The target was a LIM zinc-binding domain-containing protein from Nitrososphaerota, possibly just one domain of it: MHIFGKKEIVNCAVCGKELGRYKYKPGEEWGIEGLLCSDCHIEKTKEFMLKKVEAPDICAICGKEITGDSNKPRWQWEMEQGDLLCKSCFEKKDTDYNKKTNFCAVCNGKLSMFYYHPKPAWHIEGNLCRNCWDSKNNNR

The starting binder was a nanobody (VHH): EVKLVESGGGLVQPGGSLRLSCAASGFTFEYNPSAWYRQTPGKQRDLVADINTRGDTDYGDSVKGRFTISRDNTKNTVYLQMNSLKPEDTAVYYCTANIVLRDEPGMSMKSWGQGTQVTVSS

Predicted starting complex, target first:
Amino acid sequence: MHIFGKKEIVNCAVCGKELGRYKYKPGEEWGIEGLLCSDCHIEKTKEFMLKKVEAPDICAICGKEITGDSNKPRWQWEMEQGDLLCKSCFEKKDTDYNKKTNFCAVCNGKLSMFYYHPKPAWHIEGNLCRNCWDSKNNNR
Amino acid sequence: EVKLVESGGGLVQPGGSLRLSCAASGFTFEYNPSAWYRQTPGKQRDLVADINTRGDTDYGDSVKGRFTISRDNTKNTVYLQMNSLKPEDTAVYYCTANIVLRDEPGMSMKSWGQGTQVTVSS
Repeated sequence: MHIFGKKEIVNCAVCGKELGRYKYKPGEEWGIEGLLCSDCHIEKTKEFMLKKVEAPDICAICGKEITGDSNKPRWQWEMEQGDLLCKSCFEKKDTDYNKKTNFCAVCNGKLSMFYYHPKPAWHIEGNLCRNCWDSKNNNR
Repeated sequence: EVKLVESGGGLVQPGGSLRLSCAASGFTFEYNPSAWYRQTPGKQRDLVADINTRGDTDYGDSVKGRFTISRDNTKNTVYLQMNSLKPEDTAVYYCTANIVLRDEPGMSMKSWGQGTQVTVSS
């Protein structure tokens, strides 16, 4: 302490009570500037914990609030960890995945035991039969 | 040569349990994802459970909570533990794997075992 005899008076940012020796920082997401007394810190902690528990899940595909059961993407879809989907987006993704794994993305023919991955430059989602892969690679 | 061999099927009473095994040769389950499917006569094959290379699992709605897929990398074997079996679980169960054969050009193979019969009857 470089200033002797000077007391810094700090008041709770919530209740206005003069703070003693112990001052508490608000949580980062509380939107409160300044310091809190113990009682207000406890009360705000409870308030914001309840708000986090009540926060709705957001569908990673359509961006809408998920009002029913949240659906975890299948690992095959390579979505971000922690992503959640509404039922309709989950079902559409599942249908598109099954189509991709069973049919050629170019000719719609049923894929055989062997299937080929498009090159990134072709901007094709899904898998190809041999003939379509060869044709695309030859630019014909 | 890629092979998948299922075992552990049989006849069981409702409420009983069975454990299916799928042994692989020609590739490893550690680096290639796998699944169990089932089929009743005249119907399409239905996904029962799958497991990725990281050990993440997924289940069909009708078996969730009753069946467990697992993998033993040292035995190169995938398992399906089936508990609380019901008559509607009667089917031929197939082990599958998606095997990456080549990175350039990217080529993969979907392999199926011959299937093992599971029959649940009173």

Numbering runs sequentially along each chain and follows no antibody scheme. The starting site had two parts. The binder's CDR3 paired backbone to backbone with the target's strand region from Met113 to His117, and its tip reached target Trp133. CDR1 and CDR2 met a second patch, made of target Arg74, Trp75 and Gln76. All structures and binding outcomes here were computed, and none was measured.

Each trial mutated the working design, meaning the best binder up to that point.

## Trial 1: Asn52Val, Asn98Tyr

Asn52 in CDR2 rested against target Trp75, and Asn98 in CDR3 grazed target Tyr115. With Asn52Val and Asn98Tyr, predicted affinity declined from the starting design.

The variant could not be placed reliably on the target and was dropped. A branched valine or bulky tyrosine may have fitted poorly where a small amide had been.

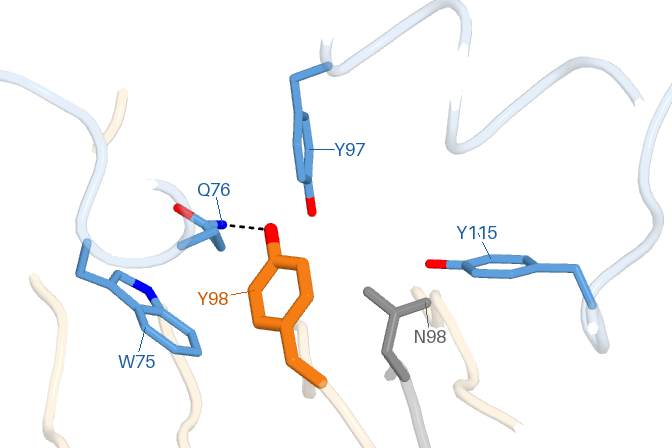
Asn98Tyr, with the old side chain in gray, the new one in orange, and target Trp75, Gln76, Tyr97 and Tyr115 in blue. The close-ups each come from a single predicted structure, whose polar contacts are dashed; only those that persist from model to model count as bonds in the text.

## Trial 2: Gly106Ser, Ser108Thr

In CDR3, Gly106 made a backbone hydrogen bond with target His117. Ser108 paired with the backbone of target Tyr115, leaned on that residue and hydrogen-bonded to His117. When introduced together, Gly106Ser and Ser108Thr improved predicted binding, and both were carried forward.

The pairing survived. Ser106 added packing and a hydrogen bond to target His117, and Thr108 added a backbone-mediated bond to it. Binder Glu104 and Pro105 gained contact with target Trp133 and Arg130, respectively, although Asp58 lost its salt bridge to target Arg74 and Leu101 left target Phe114. Small hydroxyl side chains probably suited the polar histidine while steadying the extended backbone.

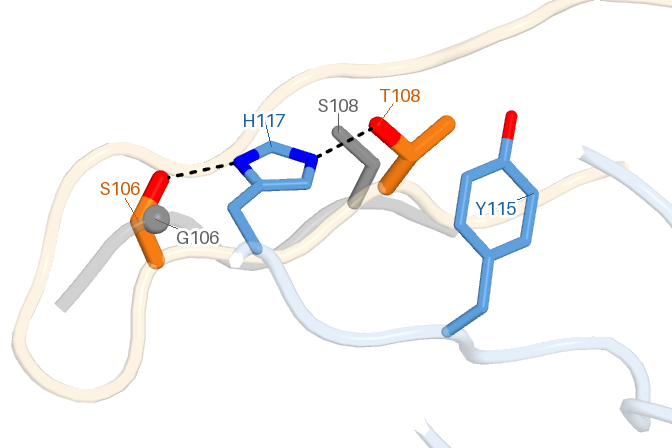
Ser108Thr and Gly106Ser with target Tyr115 and His117.

## Trial 3: Pro33Leu, Glu104Tyr

Pro33 in CDR1 sat against target Trp75. Glu104 in CDR3 formed a salt bridge with target Lys119 and lay on Trp133. Relative to the working design, Pro33Leu with Glu104Tyr sharply lowered predicted affinity.

No dependable pose emerged. Tyrosine could not keep the salt bridge, and leucine may have reshaped CDR1, so either could have been responsible.

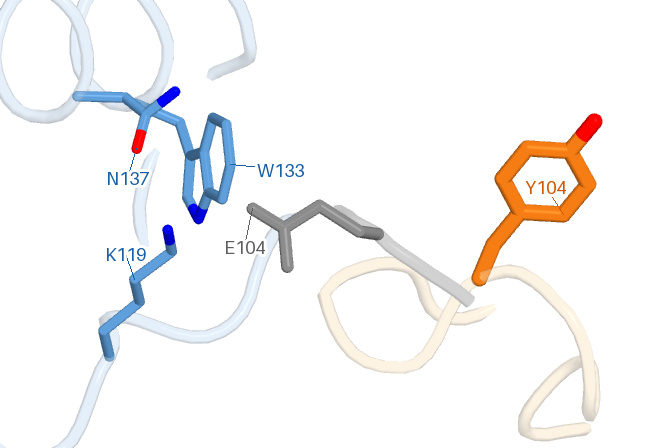
Glu104Tyr with target Lys119, Trp133 and Asn137.

## Trial 4: Pro105Glu, Met107Asn

Pro105 nestled among target Tyr116, Arg130 and Trp133, while Met107 covered target Phe114 and Tyr116. The variant carrying Pro105Glu and Met107Asn was predicted to bind far worse than the working design.

Its placement was uncertain. Both mutations put polar groups against a largely aromatic surface, which plausibly cost hydrophobic packing.

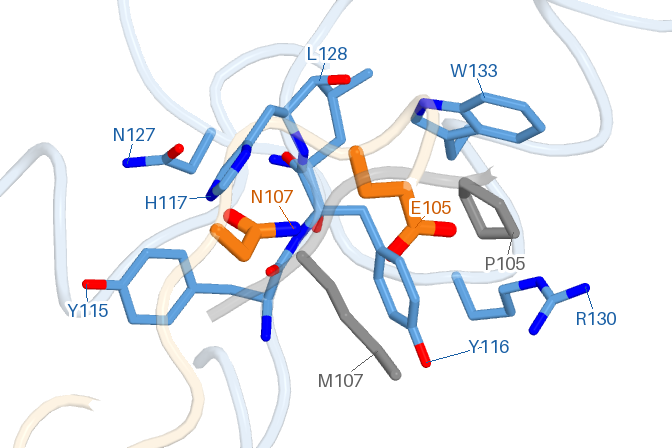
Met107Asn and Pro105Glu with target Tyr116, Arg130, Trp133 and their neighbours.

## Trial 5: Ser106Asp, Met107Leu

Ser106 held target His117 through hydrogen bonds and packing, and Met107 lay across target Phe114 and Tyr116. The computed outcome of Ser106Asp with Met107Leu was a large loss of binding.

There was no trustworthy complex to inspect. Aspartate may have brought a poorly solvated charge to the paired strand, or leucine's branch may have fitted the rings badly.

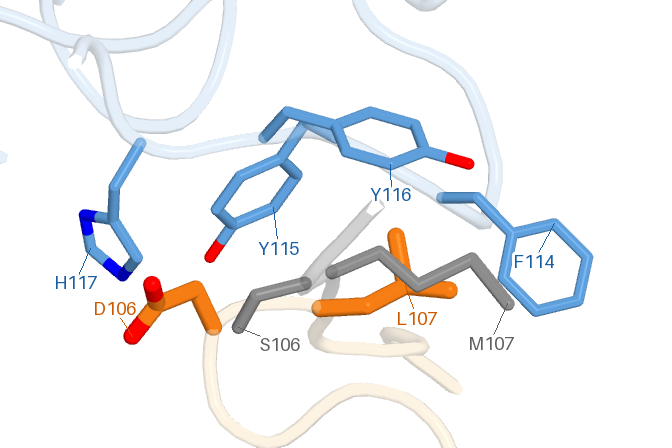
Met107Leu and Ser106Asp with target Phe114, Tyr115, Tyr116 and His117.

## Trial 6: Ile51Met, Asn52Tyr, Pro105Asn, Met109Asp

Ile51 brushed target Trp75, and Asn52 touched it more fully. Pro105 contacted target Tyr116, Arg130 and Trp133, and Met109 contacted target Phe114. These four mutations went down as a major predicted regression from the working design.

The binder had no well-defined position. Replacing nonpolar Pro105 and Met109 beside aromatic rings was a likely cost, though the CDR2 changes could also have contributed.

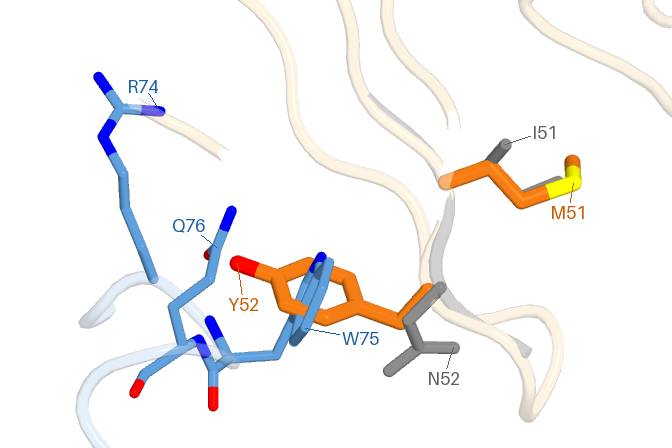
Asn52Tyr and Ile51Met with target Arg74, Trp75 and Gln76.

## Trial 7: Val100Glu, Ser106Gly

Val100 only just reached target His117, whereas Ser106 was hydrogen-bonded to it. With Val100Glu and the reversion Ser106Gly, predicted affinity fell steeply from the working design.

No reliable contacts could be read. Glycine removed a hydroxyl and probably loosened the loop, but the starting binder had docked with Gly106, so the reversion alone may not explain the drop.

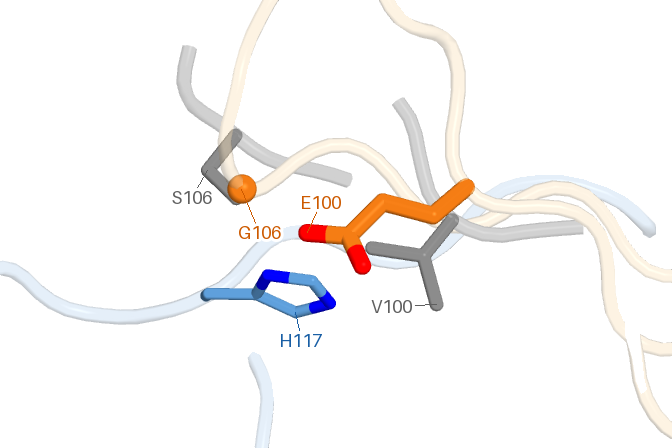
Ser106Gly and Val100Glu with target His117.

## Trial 8: Glu104Ala, Ser106Gly

Glu104 engaged target Lys119 and Trp133, and Ser106 engaged target His117. Introducing Glu104Ala and Ser106Gly severely impaired modelled binding.

The pose was unresolved. Removing a charge partner for the lysine and a hydroxyl for the histidine probably weakened both sides of the CDR3 tip at once.

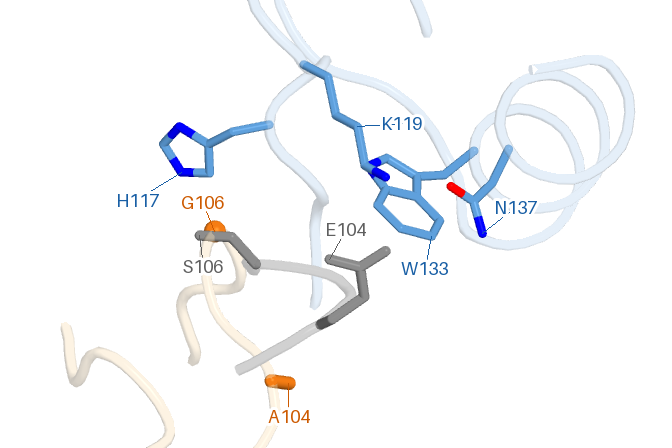
Ser106Gly and Glu104Ala with target His117, Lys119, Trp133 and Asn137.

## Trial 9: Pro33Thr, Thr108Leu

Pro33 touched target Trp75, while Thr108 paired with target Tyr115 and hydrogen-bonded to His117. Compared with the working design, expected affinity after Pro33Thr and Thr108Leu was much lower.

No convincing arrangement was found. Leucine is larger than threonine and lacks its hydroxyl, which may have suited this polar spot poorly, but the loss of proline was not tested separately.

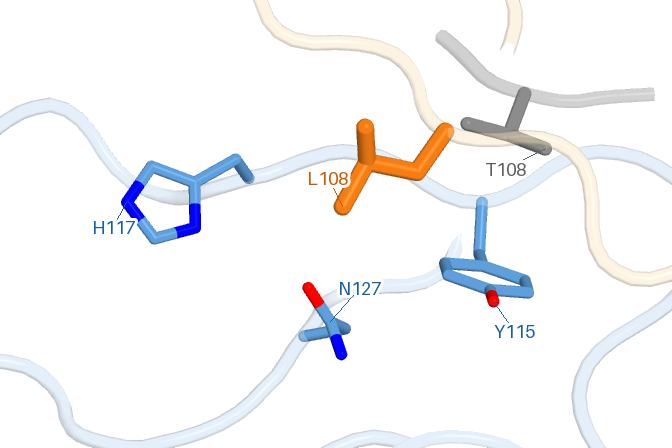
Thr108Leu with target Tyr115, His117 and Asn127.

## Trial 10: Asp50Ile, Asp58Leu

In CDR2, Asp50 hydrogen-bonded to target Trp75 and Gln76, and Asp58 lay against target Arg74. Predicted binding of the Asp50Ile and Asp58Leu variant was judged far worse.

It did not dock with any certainty. Bulky hydrocarbon side chains could neither replace those hydrogen bonds nor complement the arginine, which may explain the result.

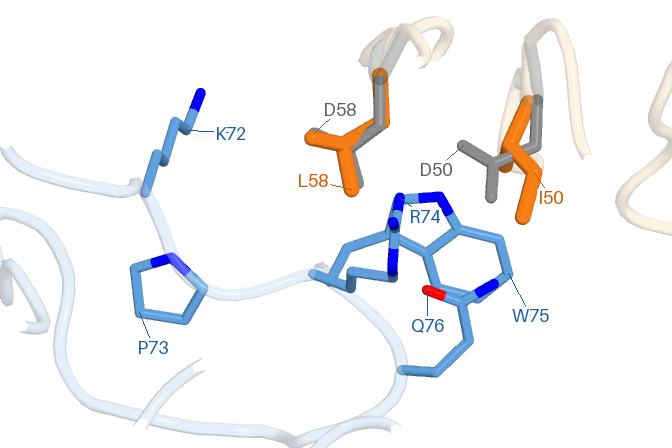
Asp58Leu and Asp50Ile with target Lys72, Arg74, Trp75 and Gln76.

## Trial 11: Pro33Ile, Asp58Gly, Glu104Asn, Thr108Leu

Pro33 and Asp58 touched target Trp75 and Arg74, respectively. Glu104 met target Lys119 and Trp133, and Thr108 met target Tyr115 and His117. The predicted result of mutating all four was a heavy loss of target engagement.

With no credible pose, the cause stayed open. Changes at binder positions 33, 104 and 108 echoed earlier losing combinations without singling out any one.

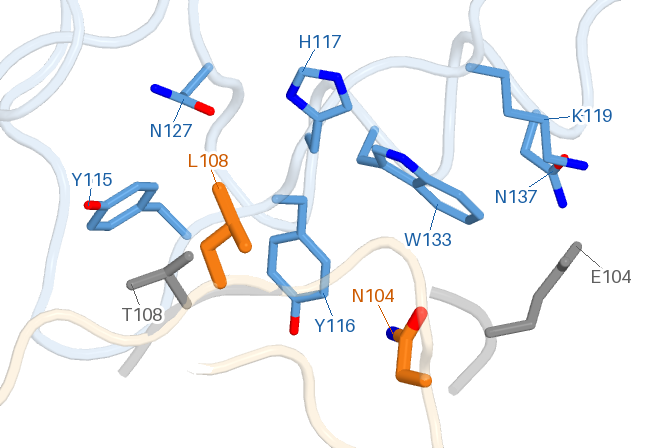
Thr108Leu and Glu104Asn with target Tyr115, His117, Lys119 and Trp133.

## Trial 12: Ile51Gly, Asp56Gly

In CDR2, Ile51 skimmed target Trp75 and Asp56 pressed against it. Ile51Gly with Asp56Gly registered as a large predicted improvement, and the variant became the working design.

The pose shifted. Gly51 made no lasting contact, and Gly56 only grazed target Gln81. Elsewhere, binder Ala35 now touched target Trp75, framework Tyr37 hydrogen-bonded to it, and Pro33 reached target Glu78. Binder Asp50 lost its hydrogen bonds to target Trp75 and Gln76, and Asn52 left the tryptophan. The glycines probably acted indirectly, letting CDR2 rearrange so that the indole settled against the body of the nanobody.

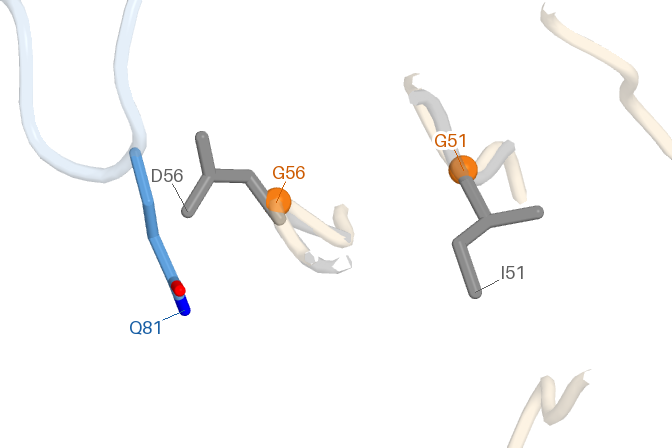
Asp56Gly and Ile51Gly with target Gln81.

## Trial 13: Glu104Pro, Thr108Ser

Glu104 still bridged to target Lys119 and lay on Trp133, and Thr108 still held target Tyr115 and His117. With Glu104Pro and Thr108Ser, computed affinity declined from the working design.

Ser108 kept threonine's contacts, but Pro104 had no stable partner and binder Pro105 lost target Arg130. That pointed to position 104 as the likelier cause.

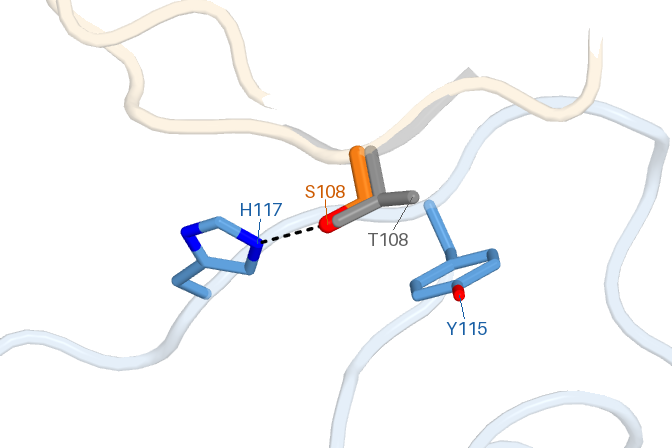
Thr108Ser with target Tyr115 and His117.

## Trial 14: Asp50Gly, Val100Glu, Leu101Phe, Met107Tyr

Asp50 now rested on target Trp75, Val100 brushed target His117, Leu101 had no consistent partner, and Met107 covered target Phe114 and Tyr116. Introduced together, the four mutations improved predicted binding and were all kept.

Tyr107 covered the same two rings, Glu100 packed against target His117, Gly50 scarcely reached target Trp75, and Phe101 made no steady contact. Binder Asp58 traded its salt bridge with target Lys72 for packing on Arg74 and Trp75 and a hydrogen bond to the latter's backbone. Binder Leu47 lost touch with that tryptophan. Aromatic packing by Tyr107 or the repositioned Asp58 could have supplied the gain. Val100Glu, part of a loss in trial 7, was evidently acceptable in this setting.

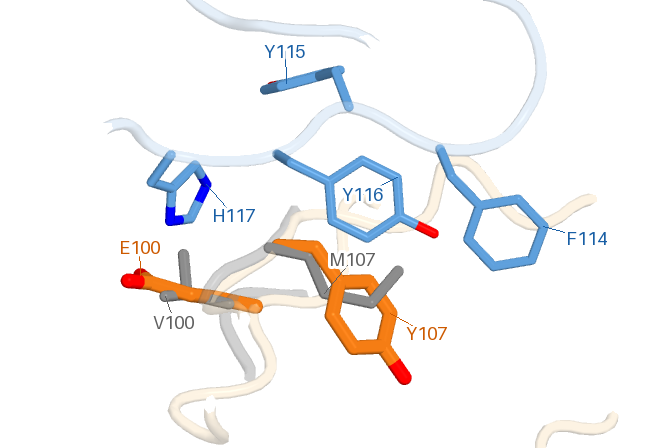
Met107Tyr and Val100Glu with target Phe114, Tyr115, Tyr116 and His117.

## Trial 15: Ser34Ala, Arg54Gly, Tyr107Met, Thr108Ser

Ser34 in CDR1 lightly touched target Trp75. Arg54 in CDR2 bonded to the backbone of target Glu78 and formed a salt bridge with Glu80. Tyr107 and Thr108 lay along target Phe114 to His117. Relative to the working design, these mutations lowered predicted affinity.

Positions 34, 107 and 108 kept their contacts. Gly54 lost both polar interactions, merely skimming target Glu78 and Gln81, and binder Asp58 let go of target Arg74 and Trp75. Losing the arginine was the most visible explanation, although the two reversions may have contributed.

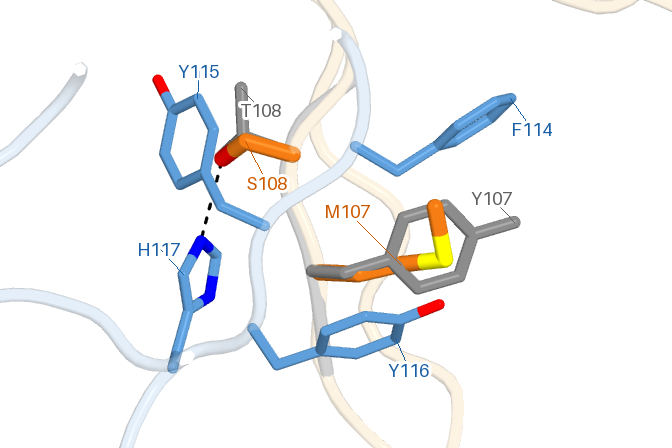
Thr108Ser and Tyr107Met with target Phe114, Tyr115, Tyr116 and His117.

## Trial 16: Arg54Lys, Gly55His

Arg54 held target Glu78 and Glu80, while Gly55 just reached target Gln81. The Arg54Lys and Gly55His variant was judged about equivalent in predicted binding, so the working design stood.

Lys54 preserved the hydrogen bond and salt bridge and also packed against target Glu80, suggesting that either positive side chain could serve. His55 leaned on target Gln81 without evident net benefit.

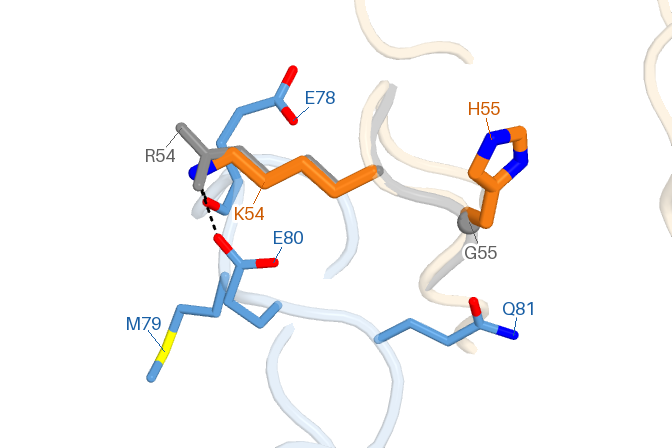
Arg54Lys and Gly55His with target Glu78, Met79, Glu80 and Gln81.

## Trial 17: Arg54Lys, Gly55Asp

The starting point was again Arg54 on target Glu78 and Glu80, with Gly55 near target Gln81. The modelled outcome of Arg54Lys with Gly55Asp was essentially no change in binding, and neither was kept.

Lys54 behaved as before, Asp55 hardly touched target Gln81, and binder Thr108 gained a backbone hydrogen bond to target His117. Position 55 seemed peripheral enough to accept quite different side chains.

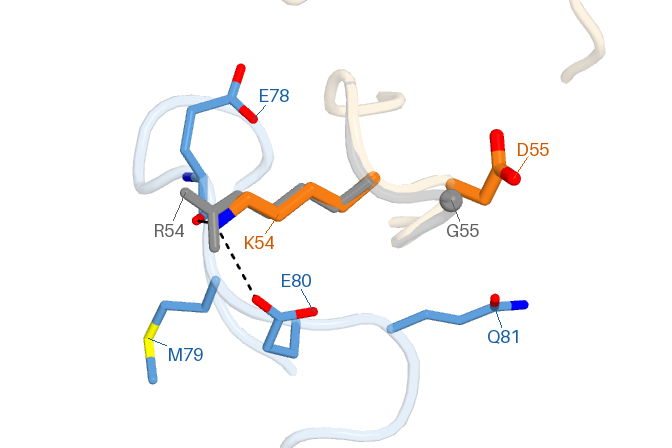
Arg54Lys and Gly55Asp with target Glu78, Met79, Glu80 and Gln81.

## Trial 18: Asn98Gln, Glu100Ala

Asn98 lay against target Trp75 and hydrogen-bonded to target Tyr97, while Glu100 rested on target His117. Asn98Gln with Glu100Ala went down as no real change in predicted binding, and the working design was retained.

Gln98 kept both contacts, whereas Ala100 had no steady one. Binder Thr108 gained a backbone hydrogen bond to target His117, and Lys110 lost its bond to the backbone of target Ser112. Unless these effects offset one another, Glu100 probably contributed little.

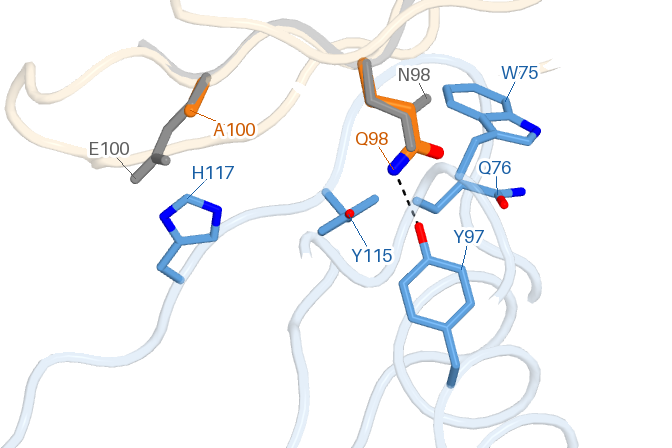
Asn98Gln and Glu100Ala with target Trp75, Tyr97, Tyr115 and His117.

## What the predictions favored

The best design came from trial 14 and was predicted to bind far better than the start. It carried Asp50Gly, Ile51Gly, Asp56Gly, Val100Glu, Leu101Phe, Gly106Ser, Met107Tyr and Ser108Thr.

Its sequence was: EVKLVESGGGLVQPGGSLRLSCAASGFTFEYNPSAWYRQTPGKQRDLVAGGNTRGGTDYGDSVKGRFTISRDNTKNTVYLQMNSLKPEDTAVYYCTANIEFRDEPSYTMKSWGQGTQVTVSS

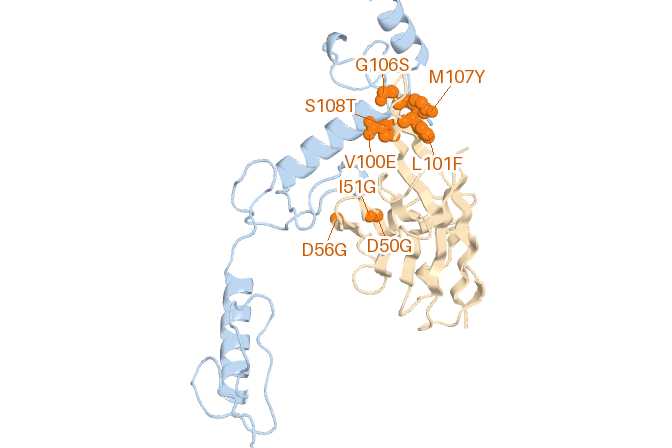
The whole final complex, with the target in pale blue, the binder in pale orange and the side chains that differ from the start as orange spheres.

Mutations always came in groups, so preferences at single positions are inferences. Along the target strand, the predictions favored a CDR3 that paired through the backbone at positions 106, 108 and 110. Small hydroxyl residues, Ser106 and Thr108, suited target His117 and Tyr115. Nonpolar or aromatic Pro105, Tyr107 and Met109 covered target Phe114, Tyr116 and Trp133, and acidic Glu104 complemented target Lys119.

At the other patch, they favored surrounding target Trp75 with binder Pro33, Ala35, Tyr37, Asp58, Thr96 and an amide at 98, apparently helped by glycines in CDR2. Arginine or lysine at binder position 54 matched target Glu80, while binder positions 55 and 100 looked permissive in the final design.

They disfavored combinations that put acidic or amide residues at binder positions 105 to 107 or 109, placed leucine at 108, replaced Pro33 or Ser106, removed the charge at 104 or 54, or put bulky hydrophobic residues at 50 and 58.